# Fitting an antibody to an excisionase-family protein

A tryptophan sits on one of the target's helices, offering a broad aromatic surface beside a patch of leucines bordered by charged side chains. The target is an excisionase-family DNA-binding domain protein from Caldicellulosiruptor, and the binder is an antibody Fv.

Target sequence: MEIINLQKQREKIKRATYSIEEVAKLLGVSYKLASKLVHSKGFPKIQIGRRILIPKDLFWEWLKNNPEIKI

Starting design: VH: QVQLVESGPEMRKPGESLKISCKTSGYTSTDYIVAWVRQLPGKGLQWMGIIHPKGSPTRYHPSVQGHVTMSTDSSLTTAYLQWSSLKASDTGIYYCARWDTDDVDKLETLSWGQGTLVTVSS VL: DIQLTQSPDSLAVSLGERATINCKSSQSLLFNDDGKAPLAWYQHKSGQPPKLLFFWGSNRASGVSDRFSGSGSGTDFTLTIDNLQAEDVALYYCQHGSVLSGNFGQGTKLEIK

The predicted pose of the binder on its target:
């Protein structure tokens, strides 16, 4: 029972954010270009040390408000 | 397993409106993208655009920008493709496709509708 | 926008032989870090929806025969079908697989010689 509950919690937690690599894959661009976008002013991110996490809902909202972003 | 069911074949005259649908069943995640792809007579597959129901970004291929509208219902299970004024050149087969964006490494979970034939003629 | 050009437009290959289809992109498609590219291959038979064969260049989709292989990097990509079967007669498309752009190549018609 405890093992199953831990798996359910892990599944819920992992669905909250993208990595920069995942953003690159979604946008179909190089990691370098994705990193440049993620580090730009106003991009929705949480920085914890060297890790950068992109909240999924905020990423899609940012993309909606930045229609000029192209490959 | 995700299934996409599109609305049935449509026949219209130029200038008429039309709204076709693509309903998702068997999966209820709201973190996905719906794409519309068409095949016009004598042509290959053409990507028309995407809509993300949860975050509402909508992007159109330039060739259909301003001519079609993509939308979803409030339950986020049905995607729509809509024309306010059809042209004869819109005749073709229209496919919807769904990408799961929850885990980018699962792009192989792409599912397709069966296609909707749209015929526009005088 | 990324343009994809396939070659040849059509080809005829004998049963049991190898078919080779090329796709060239107008820009490099590499992600840089893992060698994967946002390029997919589709098989499209009349009366059916398109079927995904490969994604990210060389990753085989579920249920796709090991007779199919995808390769390439940068701007040049190849779909290879070994031991050609009658069921492989179809149109084949490469596609740029991004959220913002999903342009297809013009397609390649594969027939049995």

Every structure and binding effect here comes from computer modelling, and none is measured. Numbering is sequential along each chain. Antibody residues are marked heavy-chain or light-chain, and unmarked residues are the target's.

At the start, heavy-chain Ile33, His52 and Pro57 gather around the tryptophan, Trp60. CDR-H3 covers Tyr18 and Leu26 and forms salt bridges with Lys25 and Lys56. CDR-L3 meets Leu26, Leu27, Leu63 and Ile71, while CDR-L1 follows the stretch from Lys25 to Tyr31. Each variant is made from, and compared with, the best design so far, called the incumbent.

## Heavy-chain T101M

What happens when a CDR-H3 threonine becomes a longer, flexible methionine? The predicted effect is neutral, so the starting design stays. Heavy-chain Thr101 rests against Leu26 and Trp60, and its backbone hydrogen-bonds to Tyr18. Methionine keeps only Leu26, and heavy-chain Asp102 loses its salt bridge with Lys56. A new hydrogen bond from light-chain Ser98 to the Leu27 backbone may offset these losses.

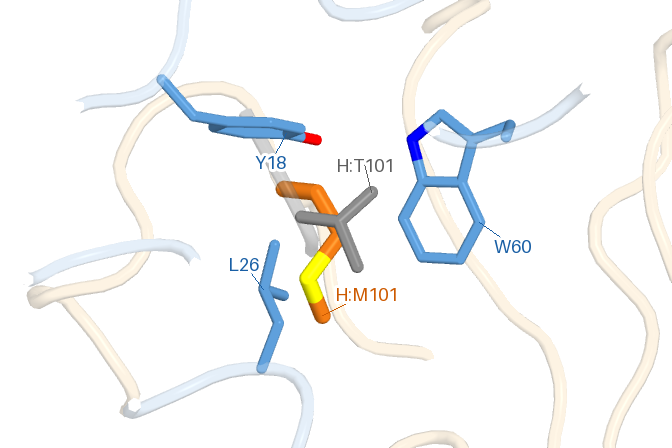
Heavy-chain T101M near Tyr18, Leu26 and Trp60, with the old side chain gray, the new one orange and target residues blue. Only one of the repeated predictions is pictured each time, with dashes for its possible hydrogen bonds; the text goes by what most predictions agree on, which may be fewer bonds.

## Heavy-chain V104D and light-chain F31S/D33E

How does the design fare with more polar CDR-H3 and CDR-L1 loops? The combination is computed to be unfavorable and is dropped. Heavy-chain Val104 lies against Tyr18, Glu22, Lys25 and Leu26, whereas aspartate gives up that packing and puts negative charge beside Glu22. Light-chain Ser31 only grazes Ser30, losing the phenylalanine's contacts, and light-chain Glu33 approaches the like-charged Glu21. Lost packing and repulsion probably both contribute.

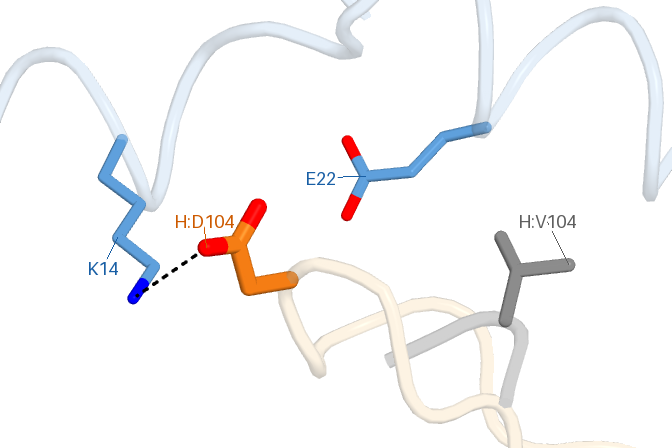
Heavy-chain V104D near Lys14 and Glu22, with the old binder laid onto the new pose.

## Heavy-chain H52Y/K54H and light-chain F31P

What about two CDR-H2 replacements together with a proline in CDR-L1? The predicted effect is strongly negative, and the incumbent stays. The variant cannot be placed reliably on the target, so any explanation is tentative. Light-chain Phe31 makes a backbone hydrogen bond with Tyr31, which proline, lacking an amide hydrogen, could disrupt. Tyrosine might also crowd Trp60 where heavy-chain His52 fits.

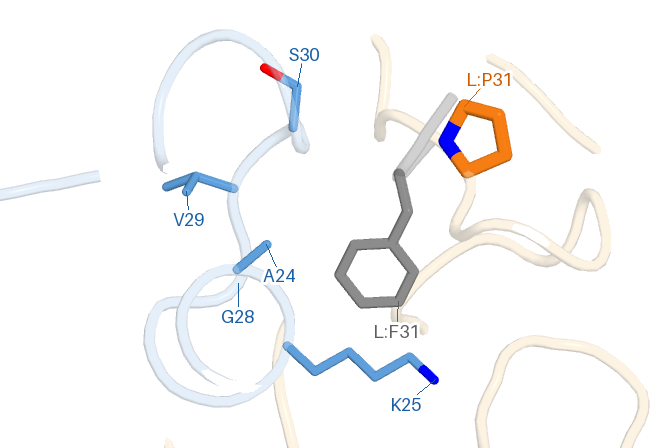
Light-chain F31P laid onto the earlier design's pose, near Lys25, Gly28 and Val29.

## Heavy-chain D102V

Does it matter if this CDR-H3 aspartate loses its charge? The computed effect is negligible, and the edit is not kept. Valine gives up the salt bridge with Lys56 but retains the backbone hydrogen bond to it. Light-chain Phe31 gains contact with Ala24, while heavy-chain Val104 leaves Tyr18. The salt bridge seems dispensable, perhaps because water competes for both charges.

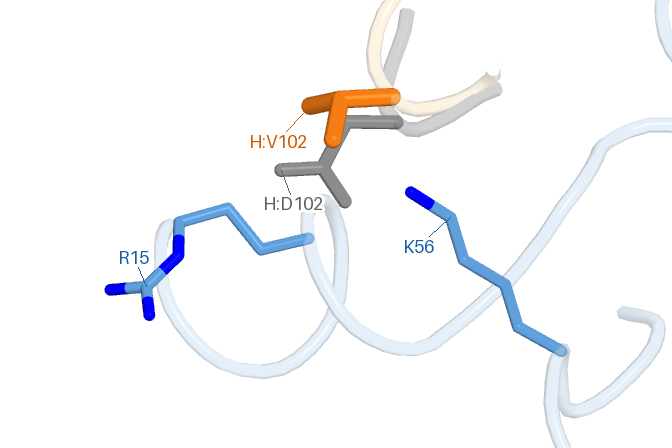
Heavy-chain D102V beside Arg15 and Lys56.

## Light-chain S98T

What does an extra methyl group do in CDR-L3? Its predicted effect is neutral, leaving the incumbent in place. Serine rests against Leu27, and threonine touches Gly28 as well. The position evidently has room for the methyl, but a new contact need not bring a gain.

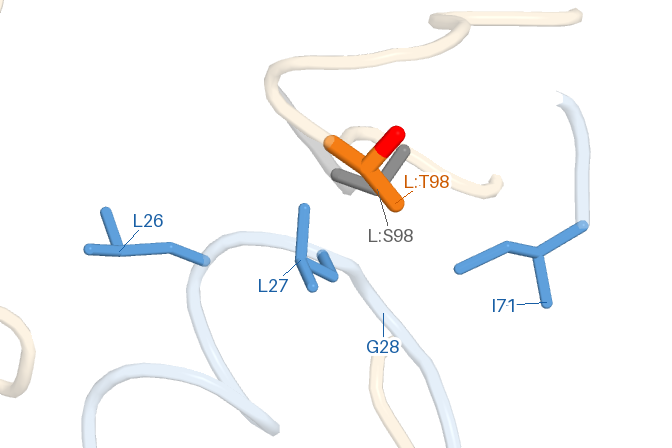
Light-chain S98T among Leu26, Leu27, Gly28 and Ile71.

## Heavy-chain D31T/R59Q and light-chain F31W

Suppose two charged residues become neutral and a ring grows: what follows? The predicted effect is negative, and the edits are discarded. Heavy-chain Arg59 hydrogen-bonds to the backbone of Leu63, Asn66 and Ile69, while the shorter glutamine merely brushes the target's tail. Light-chain Trp31 retains Lys25 but loses Gly28, Val29 and the bond with Tyr31. Either loss could matter, whereas heavy-chain position 31 has no stable contact before or after.

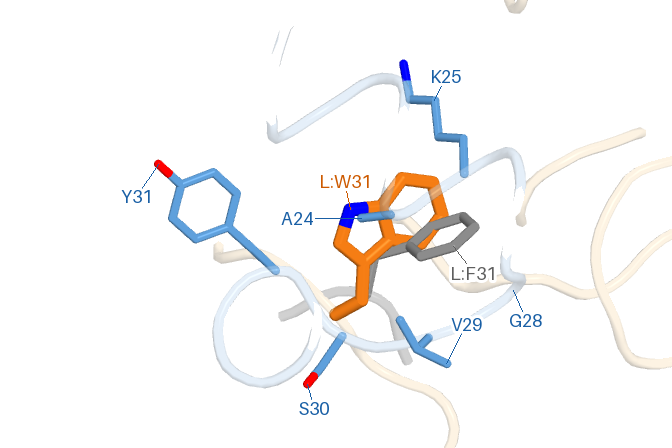
Light-chain F31W beside Lys25, Gly28, Val29 and Tyr31.

## Heavy-chain V104L

What if this CDR-H3 valine grows by one carbon? The edit is computed to be favorable, and the variant becomes the incumbent. Leucine keeps Tyr18, Glu22 and Leu26 while releasing Lys25. Light-chain Phe31 gains Ala24, and light-chain Ser98 bonds to the Leu27 backbone. Both gains also appear in variants that bring no benefit, so the likelier explanation is that leucine's reach suits the nonpolar surface of Tyr18 and Leu26.

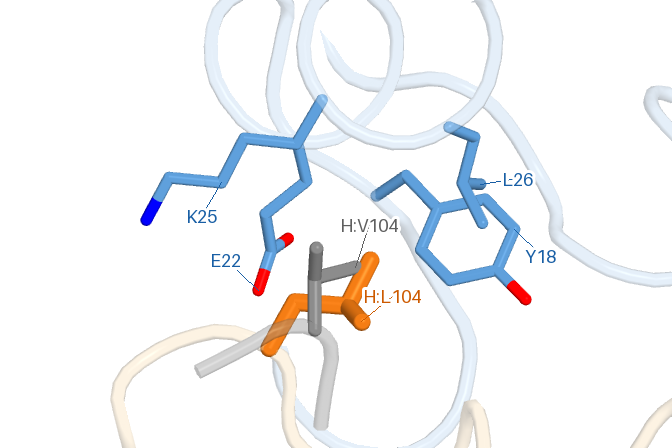
Heavy-chain V104L among Tyr18, Glu22, Lys25 and Leu26.

## Heavy-chain W99S

How does the design respond to serine in place of the tryptophan near the base of CDR-H3? The predicted effect is strongly negative, so tryptophan stays. It leans against Leu26, whereas serine makes no lasting contact with the target. That seems a small loss for so large an effect, and the ring may also support the loop's shape.

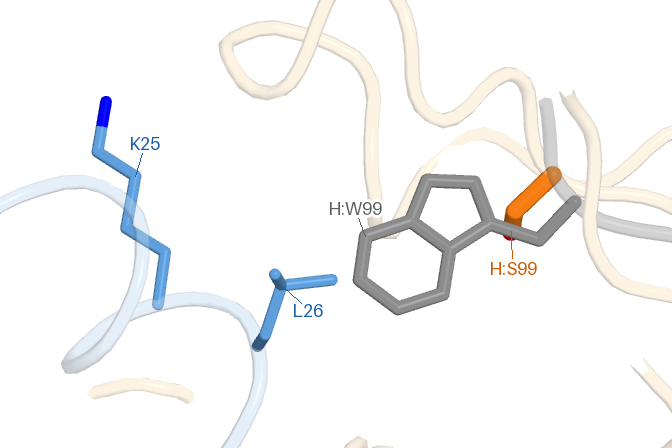
Heavy-chain W99S near Lys25 and Leu26.

## Light-chain F31L/K36E/P38L

What comes of two leucines and a charge reversal in CDR-L1? The set is computed to be highly unfavorable and is dropped. In the incumbent, light-chain Phe31 lies against Ala24 and Lys25, light-chain Pro38 meets Gly28, and light-chain Lys36 has no steady partner. The variant yields no trustworthy binding pose, so its contacts cannot identify the cause.

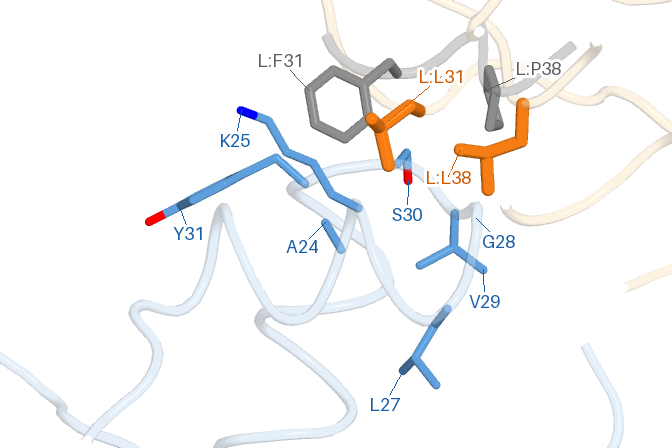
Light-chain F31L/P38L laid onto the earlier design's pose, near Ala24, Lys25, Gly28 and Tyr31.

## Heavy-chain G55S/D105E and light-chain V99I

What happens when three residues each grow slightly? The predicted effect is positive, and all three edits enter the incumbent. Light-chain Ile99 keeps valine's contacts with Leu26 and Trp60, including the backbone bond with Leu26, and also reaches Leu27 and Phe59. Heavy-chain Asp105, by now close to the like-charged Glu22, becomes a glutamate paired with Lys14. Heavy-chain Ser55 only skims Trp60 and Lys64. Fuller packing and better charge placement are both plausible causes, but neither is isolated.

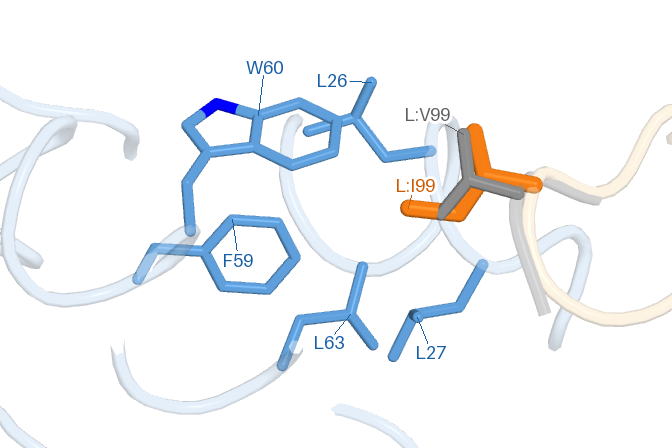
Light-chain V99I among Leu26, Leu27, Phe59, Trp60 and Leu63.

## Light-chain P38L

What does replacing the CDR-L1 proline do by itself? It is computed to be strongly unfavorable, and proline stays. The antibody adopts a different pose, with leucine against Lys25 instead of Gly28. A target glycine allows a close approach, which probably suits proline's compact, rigid ring. This edit alone could account for the earlier CDR-L1 result.

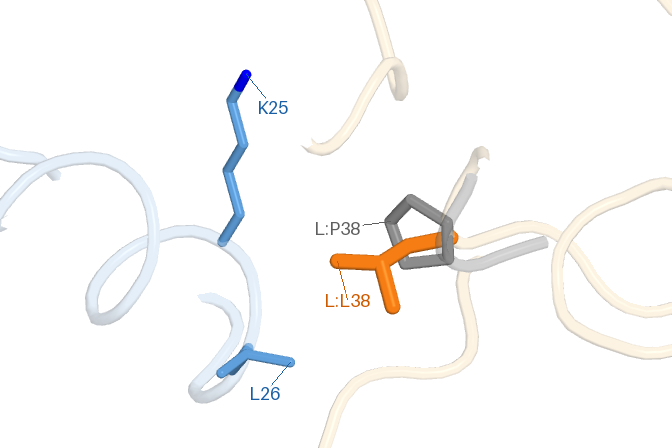
Light-chain P38L near Lys25 and Leu26, with the old binder laid onto the new pose.

## Light-chain G97I

How does CDR-L3 respond when glycine becomes a branched isoleucine? The predicted effect is positive, making this variant the incumbent. Both residues have only marginal contact with Lys25, Leu27 and Gly28, so direct packing does not explain it. Heavy-chain Arg59 regains a bond to the Pro67 backbone, lost with the last accepted edits. Isoleucine may steady the loop, though that is conjecture.

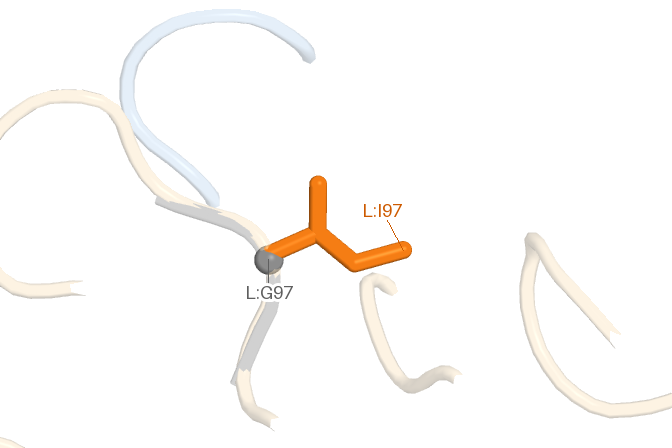
Light-chain G97I, with no target residue close enough to be drawn.

## Light-chain P38L with Ile97 present

Does the same proline replacement behave differently in the updated design? Again the predicted effect is strongly negative, and the edit is rejected. Leucine once more trades Gly28 for Lys25 in an altered pose. The repetition suggests that this position helps set how the antibody sits.

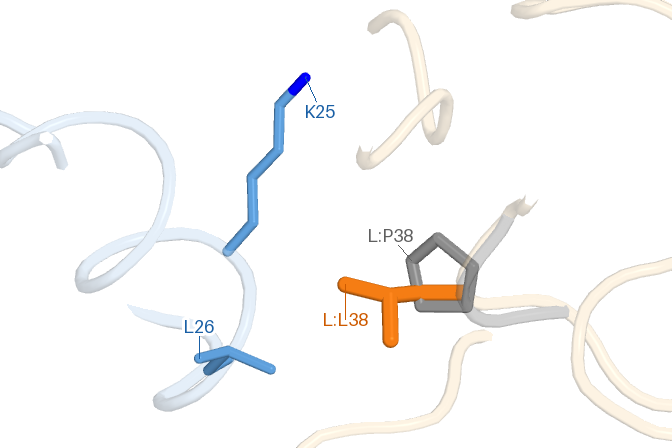
Light-chain P38L beside Lys25 and Leu26, with the old binder superimposed on the new pose.

## Heavy-chain H52V

What changes when this CDR-H2 histidine becomes valine? The edit is computed to be neutral and is not adopted. In the incumbent, histidine both touches Trp60 and hydrogen-bonds to it. Valine keeps only the packing, which suggests that covering the tryptophan is enough here.

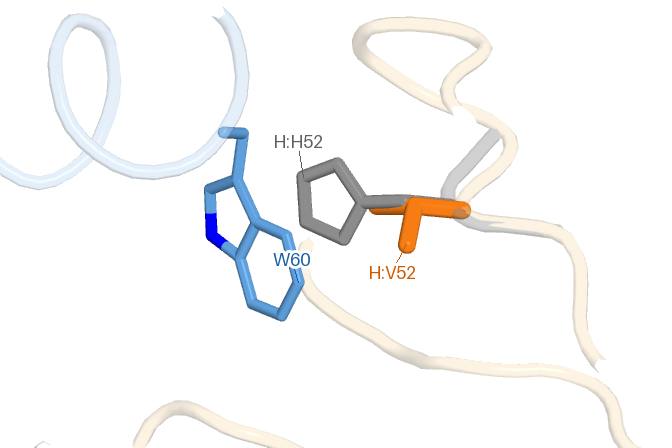
Heavy-chain H52V beside Trp60.

## Heavy-chain D31Y/T101A and light-chain P38Q

How do a new tyrosine, alanine and glutamine fare together? Their predicted effect is negative, so none is kept. Heavy-chain Tyr31 improves on aspartate's faint contacts, lying against Lys56 and Trp60 and bonding to Asp57. Light-chain Gln38 retains Gly28 and bonds to the Val29 backbone. However, heavy-chain Ala101 loses Leu26 and Trp60, heavy-chain Leu104 leaves Tyr18, and heavy-chain His52 loses its hydrogen bond. Thinner central packing or the missing proline may outweigh the additions.

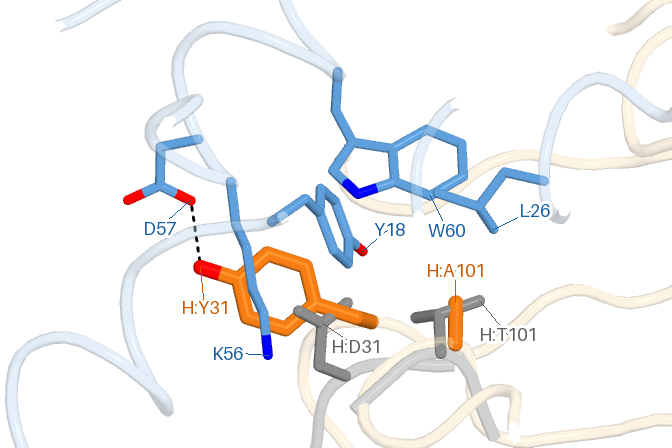
Heavy-chain D31Y/T101A near Tyr18, Leu26, Lys56, Asp57 and Trp60.

## Light-chain F31L

What is the effect of exchanging the CDR-L1 phenylalanine for leucine alone? The predicted effect is neutral, and phenylalanine remains. Leucine preserves the contacts with Ala24 and Lys25 and the backbone bond with Tyr31, although light-chain Asp34 and Lys36 come near like charges. An aromatic ring appears unnecessary, which further implicates the proline edit in the earlier CDR-L1 triple.

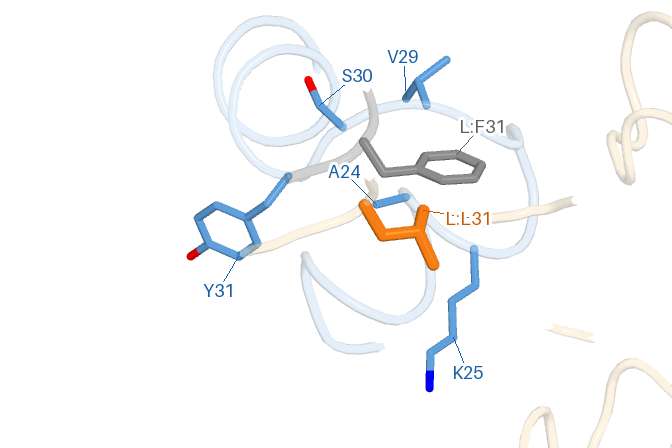
Light-chain F31L beside Ala24, Lys25 and Tyr31.

## Heavy-chain T101L

What does leucine do in place of the CDR-H3 threonine? The computed effect is negligible, so the incumbent stands. Leucine still meets Leu26 and Trp60, but the backbone bond to Tyr18 disappears, as does the contact between heavy-chain Leu104 and Tyr18. As with methionine, extra nonpolar bulk may simply balance what is lost.

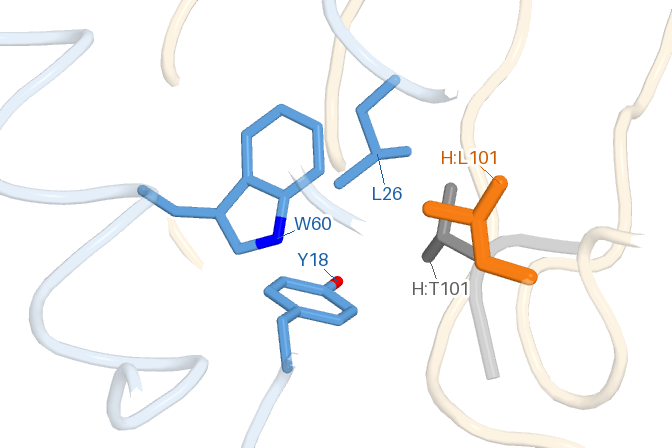
Heavy-chain T101L among Tyr18, Leu26 and Trp60.

## Heavy-chain W99F

What if the CDR-H3 tryptophan becomes a smaller aromatic residue? The edit is computed to be neutral and is left out. Phenylalanine has no stable target contact, and heavy-chain Arg59 loses its bond to Pro67. Serine also loses Leu26, yet with a large predicted cost, so aromatic bulk inside the antibody probably matters more than that contact.

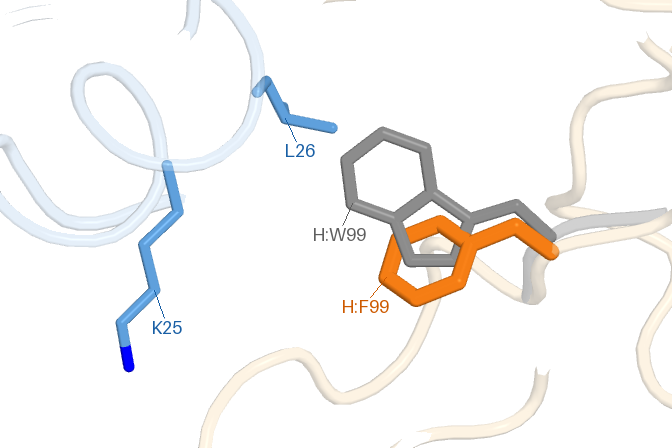
Heavy-chain W99F near Lys25 and Leu26.

## What the predictions favor

The best design carries heavy-chain G55S/V104L/D105E and light-chain G97I/V99I. Its predicted binding is far better than the start's, and its interface is modelled with confidence.

Final design: VH: QVQLVESGPEMRKPGESLKISCKTSGYTSTDYIVAWVRQLPGKGLQWMGIIHPKSSPTRYHPSVQGHVTMSTDSSLTTAYLQWSSLKASDTGIYYCARWDTDDLEKLETLSWGQGTLVTVSS VL: DIQLTQSPDSLAVSLGERATINCKSSQSLLFNDDGKAPLAWYQHKSGQPPKLLFFWGSNRASGVSDRFSGSGSGTDFTLTIDNLQAEDVALYYCQHISILSGNFGQGTKLEIK

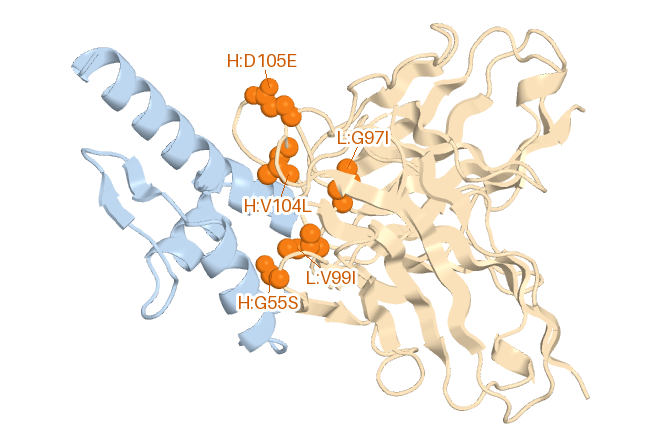
The whole final complex, with the target pale blue, the binder pale orange and side chains that differ from the start as orange spheres.

The predictions favor close nonpolar coverage of Tyr18, Leu26, Leu27, Phe59 and Trp60. Leucine suits heavy-chain position 104, and isoleucine at light-chain position 99 fills the central patch, though its benefit is seen only alongside other edits. Heavy-chain Ile33, His52 and Pro57 cover Trp60, with valine an acceptable substitute for the histidine. Heavy-chain position 101 accepts threonine, leucine or methionine.

Loop support also appears to count: an aromatic residue at heavy-chain position 99, proline at light-chain position 38 and isoleucine at light-chain position 97. Light-chain position 31 takes phenylalanine or leucine, both preserving the backbone bond with Tyr31. Heavy-chain Arg59 is worth keeping for its bonds to the target's tail, although it is never tested alone. Salt bridges look less dependable, since the one to Lys56 can go and the one to Lys14 is absent from the final model.

The clearest things to avoid are leucine at light-chain position 38 and serine at heavy-chain position 99. With less certainty, because they come in combinations, the predictions also disfavor aspartate at heavy-chain position 104 beside Glu22, and serine, proline or tryptophan at light-chain position 31.